# Fitting a minibinder to an Aspergillus calycin-like protein

An exposed β-sheet poses a mixed chemical problem: greasy side chains that favor burial lie beside hydroxyls and charges that are costly to strip of water. A 94-residue minibinder faced such a surface, with its adjoining loops, on a calycin-like protein from Aspergillus. Every structure and outcome here was computed, and nothing was measured.

Target sequence: MSSLRLVSLSGVMDITDDEWLLPHEYATRMRSFPPVILGAPDRYTGYQSWVERMGGEIRVELNVTFNLTPGDQSVKVNYDTKLFEGISENTDDLDGRHIGSTIIDKDGAGEIKFTVKNTDEGGDKADIRMYVVNARFDQGASGPPAR

Starting binder: SDIDELLEAIDDPEYPVFLSPGELDGRSWAMVNAIDRGGKLPAVLIRELTDEEAAEVERLLAEFEAAESEEQERVAAELRRAARRLLRKERRRR

Modelled complex:
């Protein structure tokens, strides 16, 4: 039997629209996504997109890739978050971006925490907290381990 | 144990708790994970959900994704209760 990795992404995104001389707008978005299944010899890469909108003017696009590292047990997590703000939530006006990566060991979990800020004045931002779990997923019959 | 840590986290609404269902090879499962008060990241894979449990979790998640403000808070409370039931059931099995 092959040993598969079950890699889950969940998290919280706090979006702030902080304009000069105007009331601030805030939103909290919580998501959990169906985990991806990784395993040699043909499931080395996984992907998850997370898009949130707020205030009719802000869109945050977070794209995550998961890659098995050499040895096929640890997972490298690459993430790229873009903050758009414009006339509508469908704007292509990119105001901020954050790119990073980390490694989650087998049977481990990690927190990925960062802020994407508008490069202009105003303080528009997204505070992201992601949680990645790299669990073992056995193919086969059901159930918890026998006691 | 991670189950006990997750059950403790569920009782404190300041700490996010996540429920992520899935299916592989005809078996339904769910991941439950959180941050506990000490900054640990407990996670439990519940490997066998009944069809009724899987349907309930999927329905609640779909409602949460579709909901607005006040309705989201209500659905989040339902999700926490569902996660608690699943974790208690898993603890008894182990």
């Amino acid at each position: 039997m092959s040993s598969l990795r079950l890699v889950s992404l969940s998290g919280v995104m706090d979006i702030t629209d902080d304009e000069w001389l105007l009331p601030h707008e805030y939103a909290t978005r919580m998501r959990s996504f169906p985990p991806v299944i990784l395993g040699a010899p043909d499931r080395y890469t996984g992907y998850q997109s997370w898009v949130e909108r707020m205030g009719g003017e802000i869109r945050v696009e977070l794209n995550v890739t998961f890659n098995l590292t050499p040895g096929d047990q640890s997972v490298k997590v690459n993430y790229d978050t873009k903050l758009f703000e414009g006339i509508s939530e469908n704007t292509d006006d990119l105001d901020g971006r954050h790119i990073g990566s980390t490694i989650i060991d087998k049977d481990g979990a990690g927190e990925i925490k960062f802020t994407v800020k508008n490069t202009d004045e105003g303080g528009d931002k997204a505070d992201i907290r992601m949680y990645v779990v790299n669990a073992r997923f056995d193919q086969g019959a059901s159930g918890p381990p026998a006691r | 144990s991670d189950i006990d840590e997750l059950l403790e986290a569920i009782d404190d609404p300041e700490y996010p708790v996540f429920l992520s269902p899935g299916e592989l090879d005809g078996r339904s499962w769910a991941m439950v994970n959180a941050i506990d008060r000490g900054g640990k990241l407990p996670a439990v894979l519940i490997r066998e959900l009944t069809d009724e449990e899987a349907a309930e979790v999927e329905r609640l998640l779909a409602e949460f994704e579709a909901a607005e403000s006040e309705e989201q808070e209500r659905v989040a409370a339902e999700l926490r209760r569902a996660a608690r039931r699943l974790l208690r059931k898993e603890r008894r099995r182990r």

The binder initially used mainly its strands. Its F18 lay against target S10, G11, V12, M30, S32 and Y131, while its L24 met target I37 and F137. Each step was compared with the parent, the best design up to that point.

## Step 1: L19F/D25K/E48D/L61I

L19F/D25K/E48D/L61I caused a large predicted loss. Binder L19 had made a backbone hydrogen bond to target S32, which helical L61 grazed, while loop residues D25 and E48 had no stable partners. The variant could not be placed reliably, and no single substitution could be blamed.

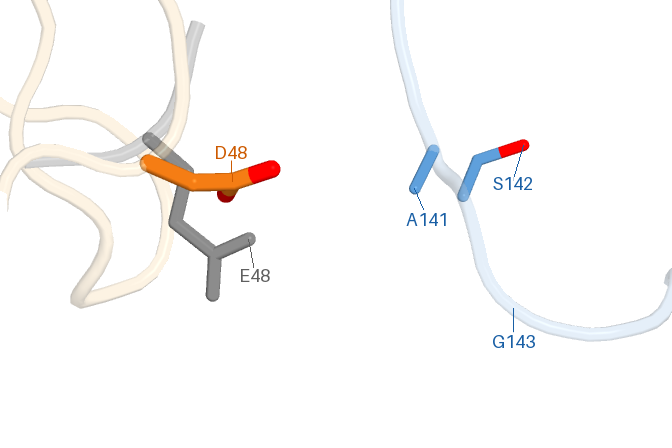
E48D near target A141, S142 and G143, with the old side chain gray, the new one orange and target residues blue. In every panel, a dashed line is a polar contact in that particular model; the text follows the consensus of the predictions, so the two can differ.

## Step 2: N33L

N33L decreased predicted affinity. In the binder's second strand, N33 had hydrogen-bonded to target S10 and rested against V133. Leucine's side chain cannot bond to a hydroxyl, which may explain why the binding mode became uncertain.

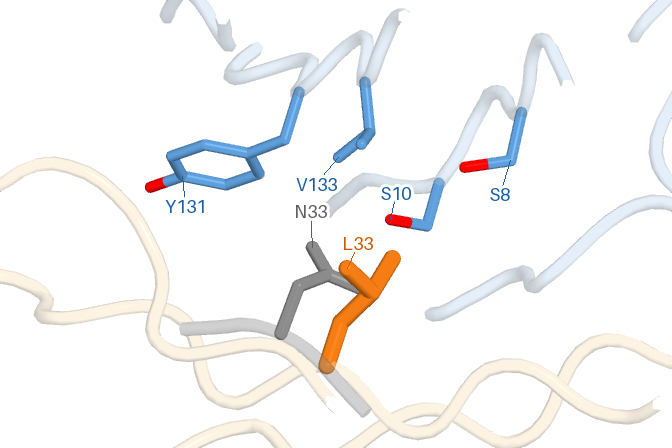
N33L beside target S8, S10, Y131 and V133.

## Step 3: D25L

With D25L, the modelled interface deteriorated sharply, leaving no dependable pose. This binder loop aspartate had no persistent contact with the target, so the contacts did not explain the cost of making it hydrophobic.

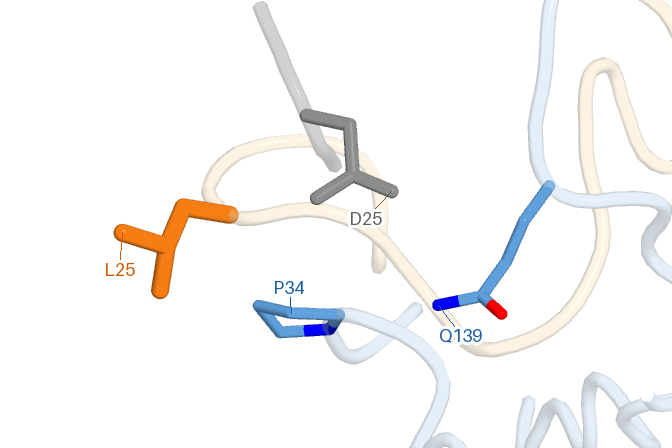
D25L laid onto the parent's pose, near target P34 and Q139.

## Step 4: F18N/S20Y/I35K/E48T

Predicted affinity fell steeply with F18N/S20Y/I35K/E48T. Binder F18 and I35, both against target Y131, became polar, while S20, against target P35, became bulky. Losing hydrophobic cover was a plausible cause, but the substitutions were not separated and no trustworthy pose emerged.

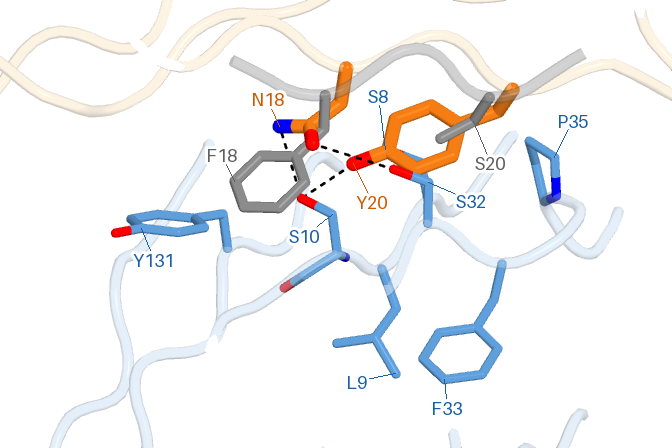
S20Y and F18N with target S10, S32, P35 and Y131.

## Step 5: I35V

I35V brought a large predicted gain and was carried forward. Both residues packed against target Y131 from the binder's second strand. Valine keeps the β-branching that suits a strand with one carbon fewer. It may have fitted more easily, though the unchanged contact did not reveal why.

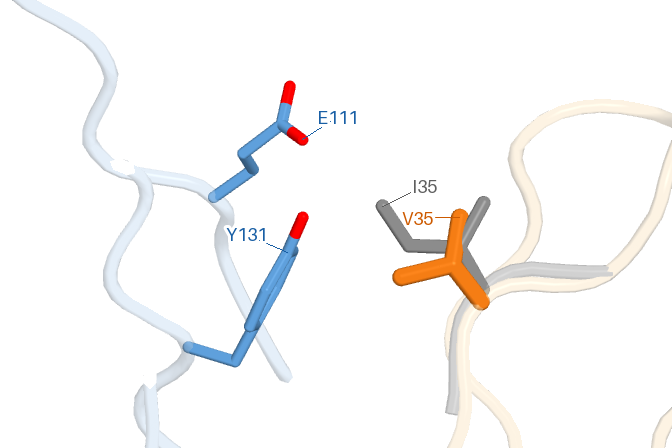
I35V near target E111 and Y131.

## Step 6: P16L

P16L greatly decreased predicted affinity. In the binder's first strand, proline had only brushed target V12, M30 and Y131; leucine did likewise and also grazed R129. Binder M31 gained contact with target L6, while binder L41 lost target E111. These small changes offered no clear explanation.

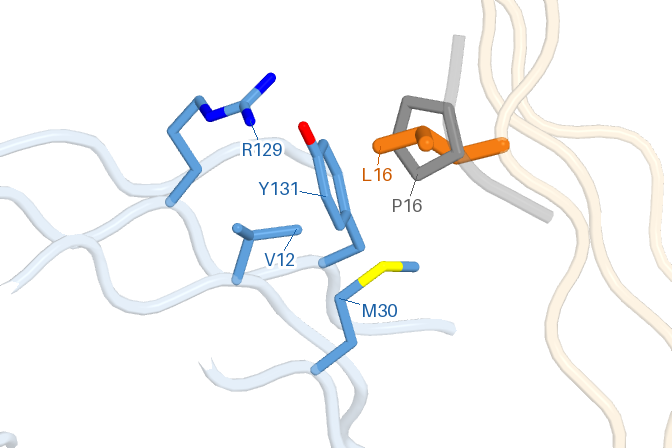
P16L among target V12, M30, R129 and Y131.

## Step 7: N33K

A large predicted loss followed N33K. The binder's short amide, bonded to target S10, gave way to a long, charged side chain, and the complex was no longer modelled with confidence. Lysine can donate hydrogen bonds, but this parent apparently could not accommodate it.

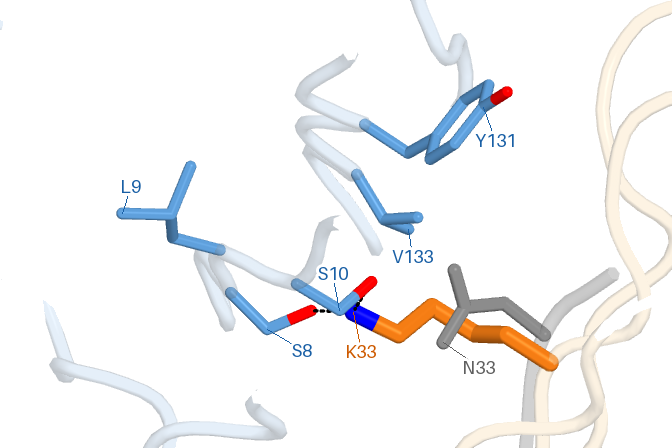
N33K facing target S8, S10, Y131 and V133.

## Step 8: E58R

E58R made the modelled interface deteriorate greatly. The charge reversal lay in the binder's second helix, where glutamate had no lasting target partner. No reliable pose remained, and direct contacts could not account for the result.

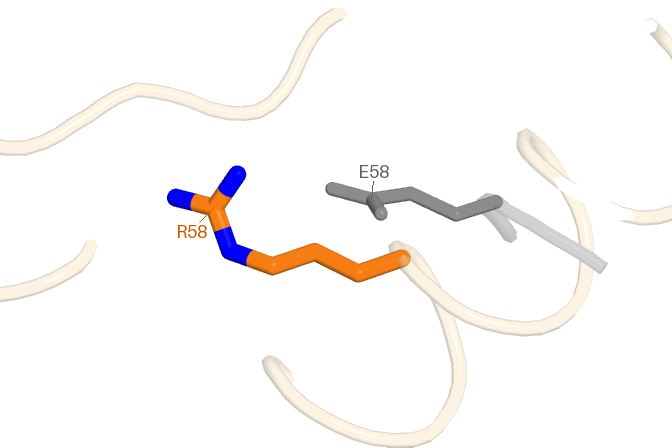
E58R, with no target residue close enough to draw.

## Step 9: F18H

Predicted affinity decreased sharply with F18H. Binder F18 had spanned target S10, G11, V12, M30 and Y131, whereas histidine engaged only S10, adding a hydrogen bond there. The pose shifted and made some new contacts, but binder N33 lost its bond to S10 and binder L41 left target A109 and G110. A polar bond seemed a poor exchange for broad nonpolar packing.

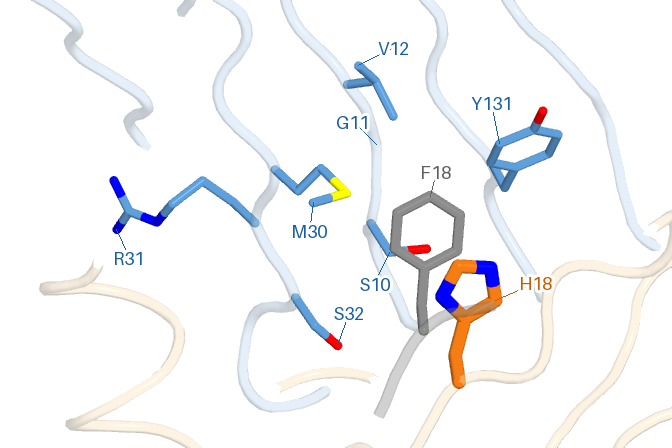
F18H with target S10, G11, V12, M30 and Y131.

## Step 10: P16D

P16D produced a large predicted loss. Like proline, aspartate only skimmed the target, now at V12, R129 and Y131. Binder R37 came close to target R129, pairing like charges, while binder N33 lost its bond to target S10 and binder L41 lost target A109 and G110. The harm may therefore have been indirect.

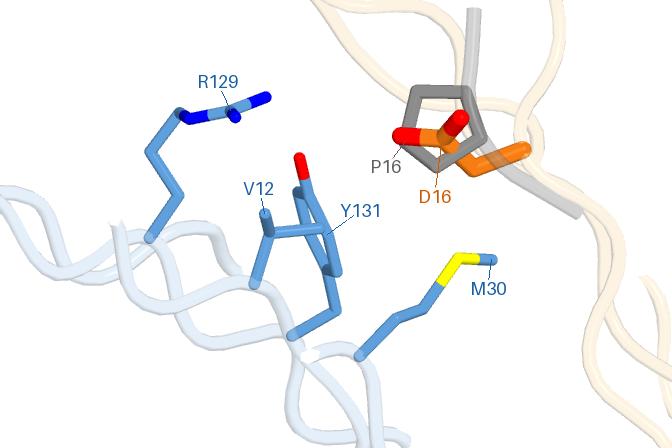
P16D near target V12, M30, R129 and Y131.

## Step 11: L24F

L24F increased predicted affinity and joined I35V in the parent. In the binder's first strand, phenylalanine kept leucine's contacts with target I37 and F137 and also reached Q139. The larger ring probably covered this partly hydrophobic patch more fully.

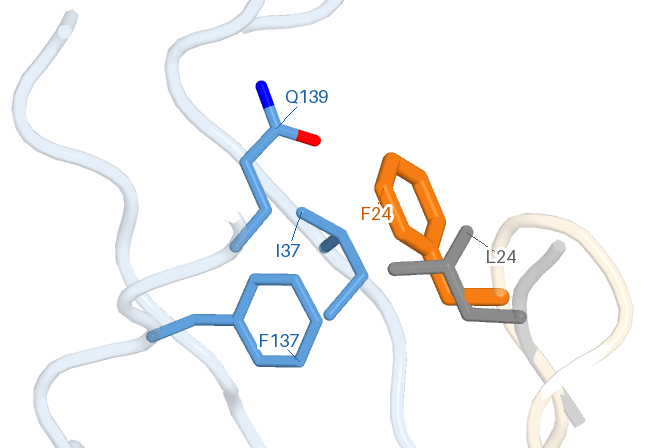
L24F against target I37, F137 and Q139.

## Step 12: F24Y/S28R/D36S/E65N

The modelled interface deteriorated with F24Y/S28R/D36S/E65N. Binder Y24 kept phenylalanine's partners, reached target L4 and R43, and hydrogen-bonded to Q139. Binder N65 traded glutamate's salt bridge with target R31 for hydrogen bonds to R31 and S32. Positions 28 and 36 had no steady partners before or after.

As the pose moved, binder F18 lost target M30 and binder N33 lost its bond to target S10. Those losses may have outweighed the new contacts, although no single cause was isolated.

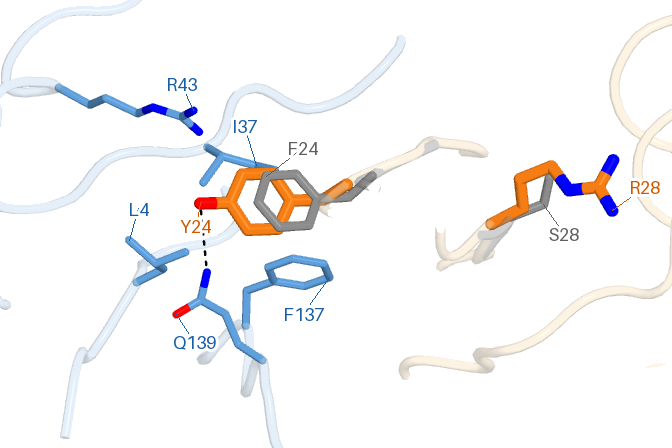
F24Y and S28R with target L4, I37, R43, F137 and Q139.

## Step 13: L19Q/S20L/R47S/E65W

L19Q/S20L/R47S/E65W led to a large predicted loss and an uncertain binding mode. Tryptophan could not preserve the salt bridge from binder E65 to target R31. Binder L19 and S20, which had met target S32 and P35 respectively, also changed, as did the unengaged R47, so the cause remained open.

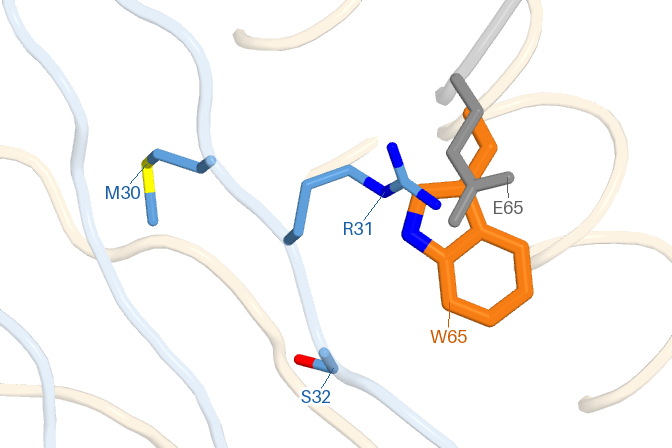
E65W laid onto the parent's pose, beside target M30, R31 and S32.

## Step 14: P16L/W29F/N33K/L45P

P16L/W29F/N33K/L45P improved the modelled interface, and all four were carried forward. Binder K33 kept asparagine's links to target S10 and V133, added a hydrogen bond to S8 and lay along Y131. Binder F29 retained tryptophan's contacts with target L6, P35 and F137 and added I37, while binder L16 met target M30 instead of V12.

Binder P45 only grazed target L6, where leucine had packed against L6 and F137, and binder L19 lost its backbone bond to target S32. Meanwhile, binder R27 engaged target D138 and Q139, and binder M31 reached L6. P16L and N33K had each caused large predicted losses alone in an earlier parent, so their effects appeared to depend on the surrounding sequence.

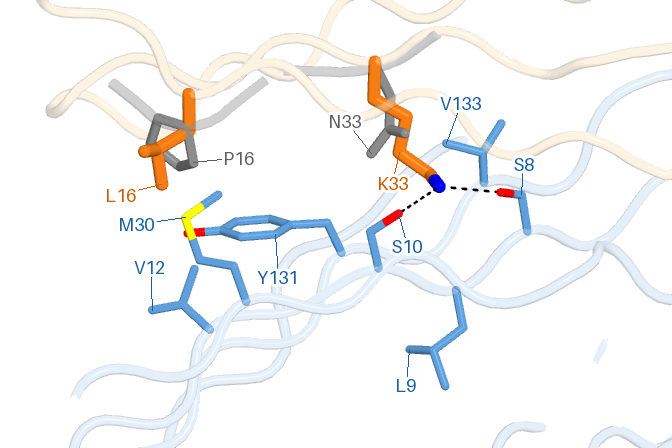
N33K and P16L with target S8, S10, V12, M30, Y131 and V133.

## Step 15: M31E/V35R/L41S/R47H

Predicted affinity dropped greatly with M31E/V35R/L41S/R47H. Binder E31 hydrogen-bonded to target S8 but lost methionine's contact with V133. Binder R35 and S41 no longer covered target Y131, and binder H47 replaced a salt bridge to target D138 with a bond to its backbone. Making three hydrophobic positions polar probably contributed.

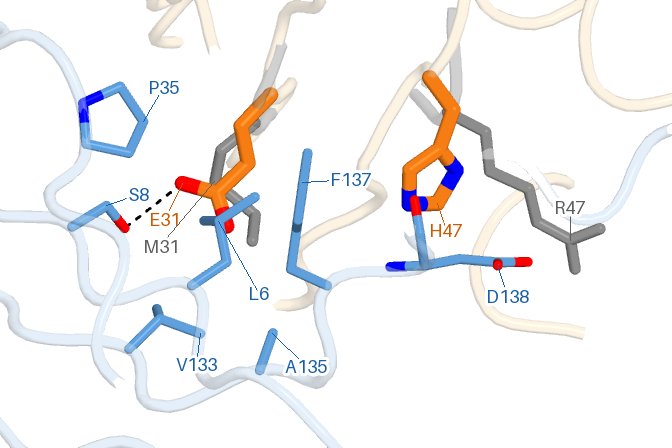
M31E and R47H near target L6, S8, V133, F137 and D138.

## Step 16: M31L

M31L left predicted affinity about the same, so the parent kept methionine. From the binder's second strand, either residue covered target L6, S8 and V133, although with leucine, binder K33 stopped packing against S8. The patch seemed to accept either hydrophobic shape.

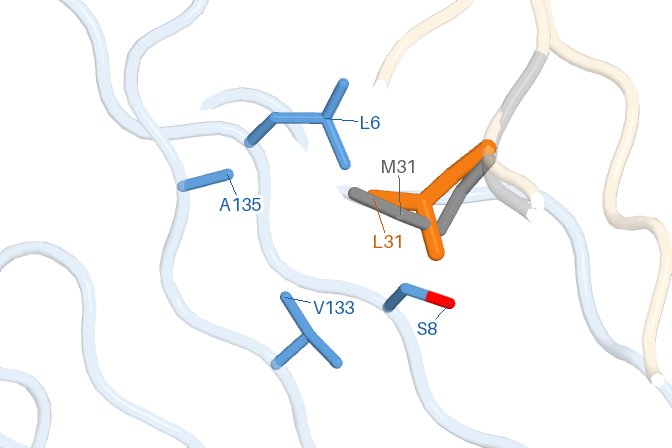
M31L over target L6, S8, V133 and A135.

## Step 17: F24V

F24V gave a predicted loss. Binder F24 had by then spanned target L4, I37, R43 and F137, of which valine reached only F137. Binder R27 also lost its hold on target D138 and Q139. As with L24F, the comparison suggested that side-chain reach mattered here.

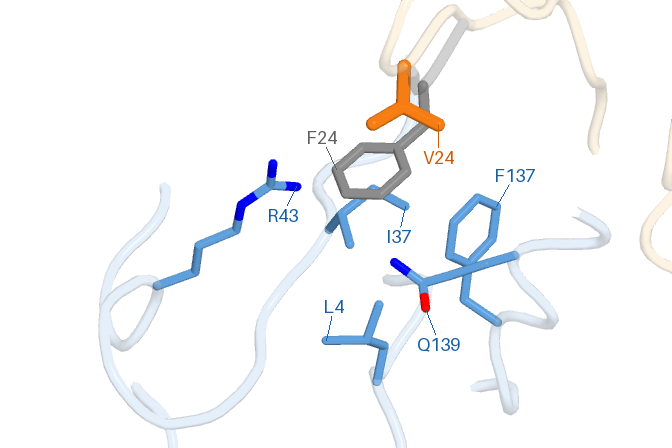
F24V with target L4, I37, R43, F137 and Q139.

## The resulting design

The best design, from step 14, carried P16L/L24F/W29F/N33K/I35V/L45P. Its interface was modelled with confidence and represented a large predicted gain over the start.

Final binder: SDIDELLEAIDDPEYLVFLSPGEFDGRSFAMVKAVDRGGKLPAVPIRELTDEEAAEVERLLAEFEAAESEEQERVAAELRRAARRLLRKERRRR

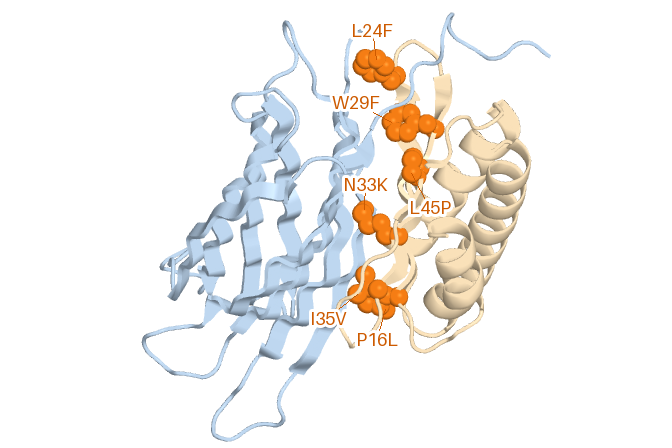
The final complex, with the target pale blue, the binder pale orange and side chains that differ from the start as orange spheres.

## What this target wants from a binder

The predictions favored phenylalanine at binder position 18, over target S10, G11, M30 and Y131, and at position 24, against target I37 and F137. They also favored nonpolar cover across the sheet: valine at 35 against target Y131, and methionine or leucine at 31 over target L6 and V133. Every parent had an aromatic residue at 29 and leucine at 41, though neither position was varied alone.

Near the target's serines, the models preferred a hydrogen-bonding side chain at binder position 33: asparagine, or lysine only with accompanying substitutions. Binder R47 and E65 offered complementary charges to target D138 and R31, but their individual value was not isolated.

The predictions argued against polar residues at binder position 18, a small one at 24, aspartate at 16, and making the hydrophobic face broadly polar. They also favored keeping binder D25 and E58, even though neither touched the target steadily.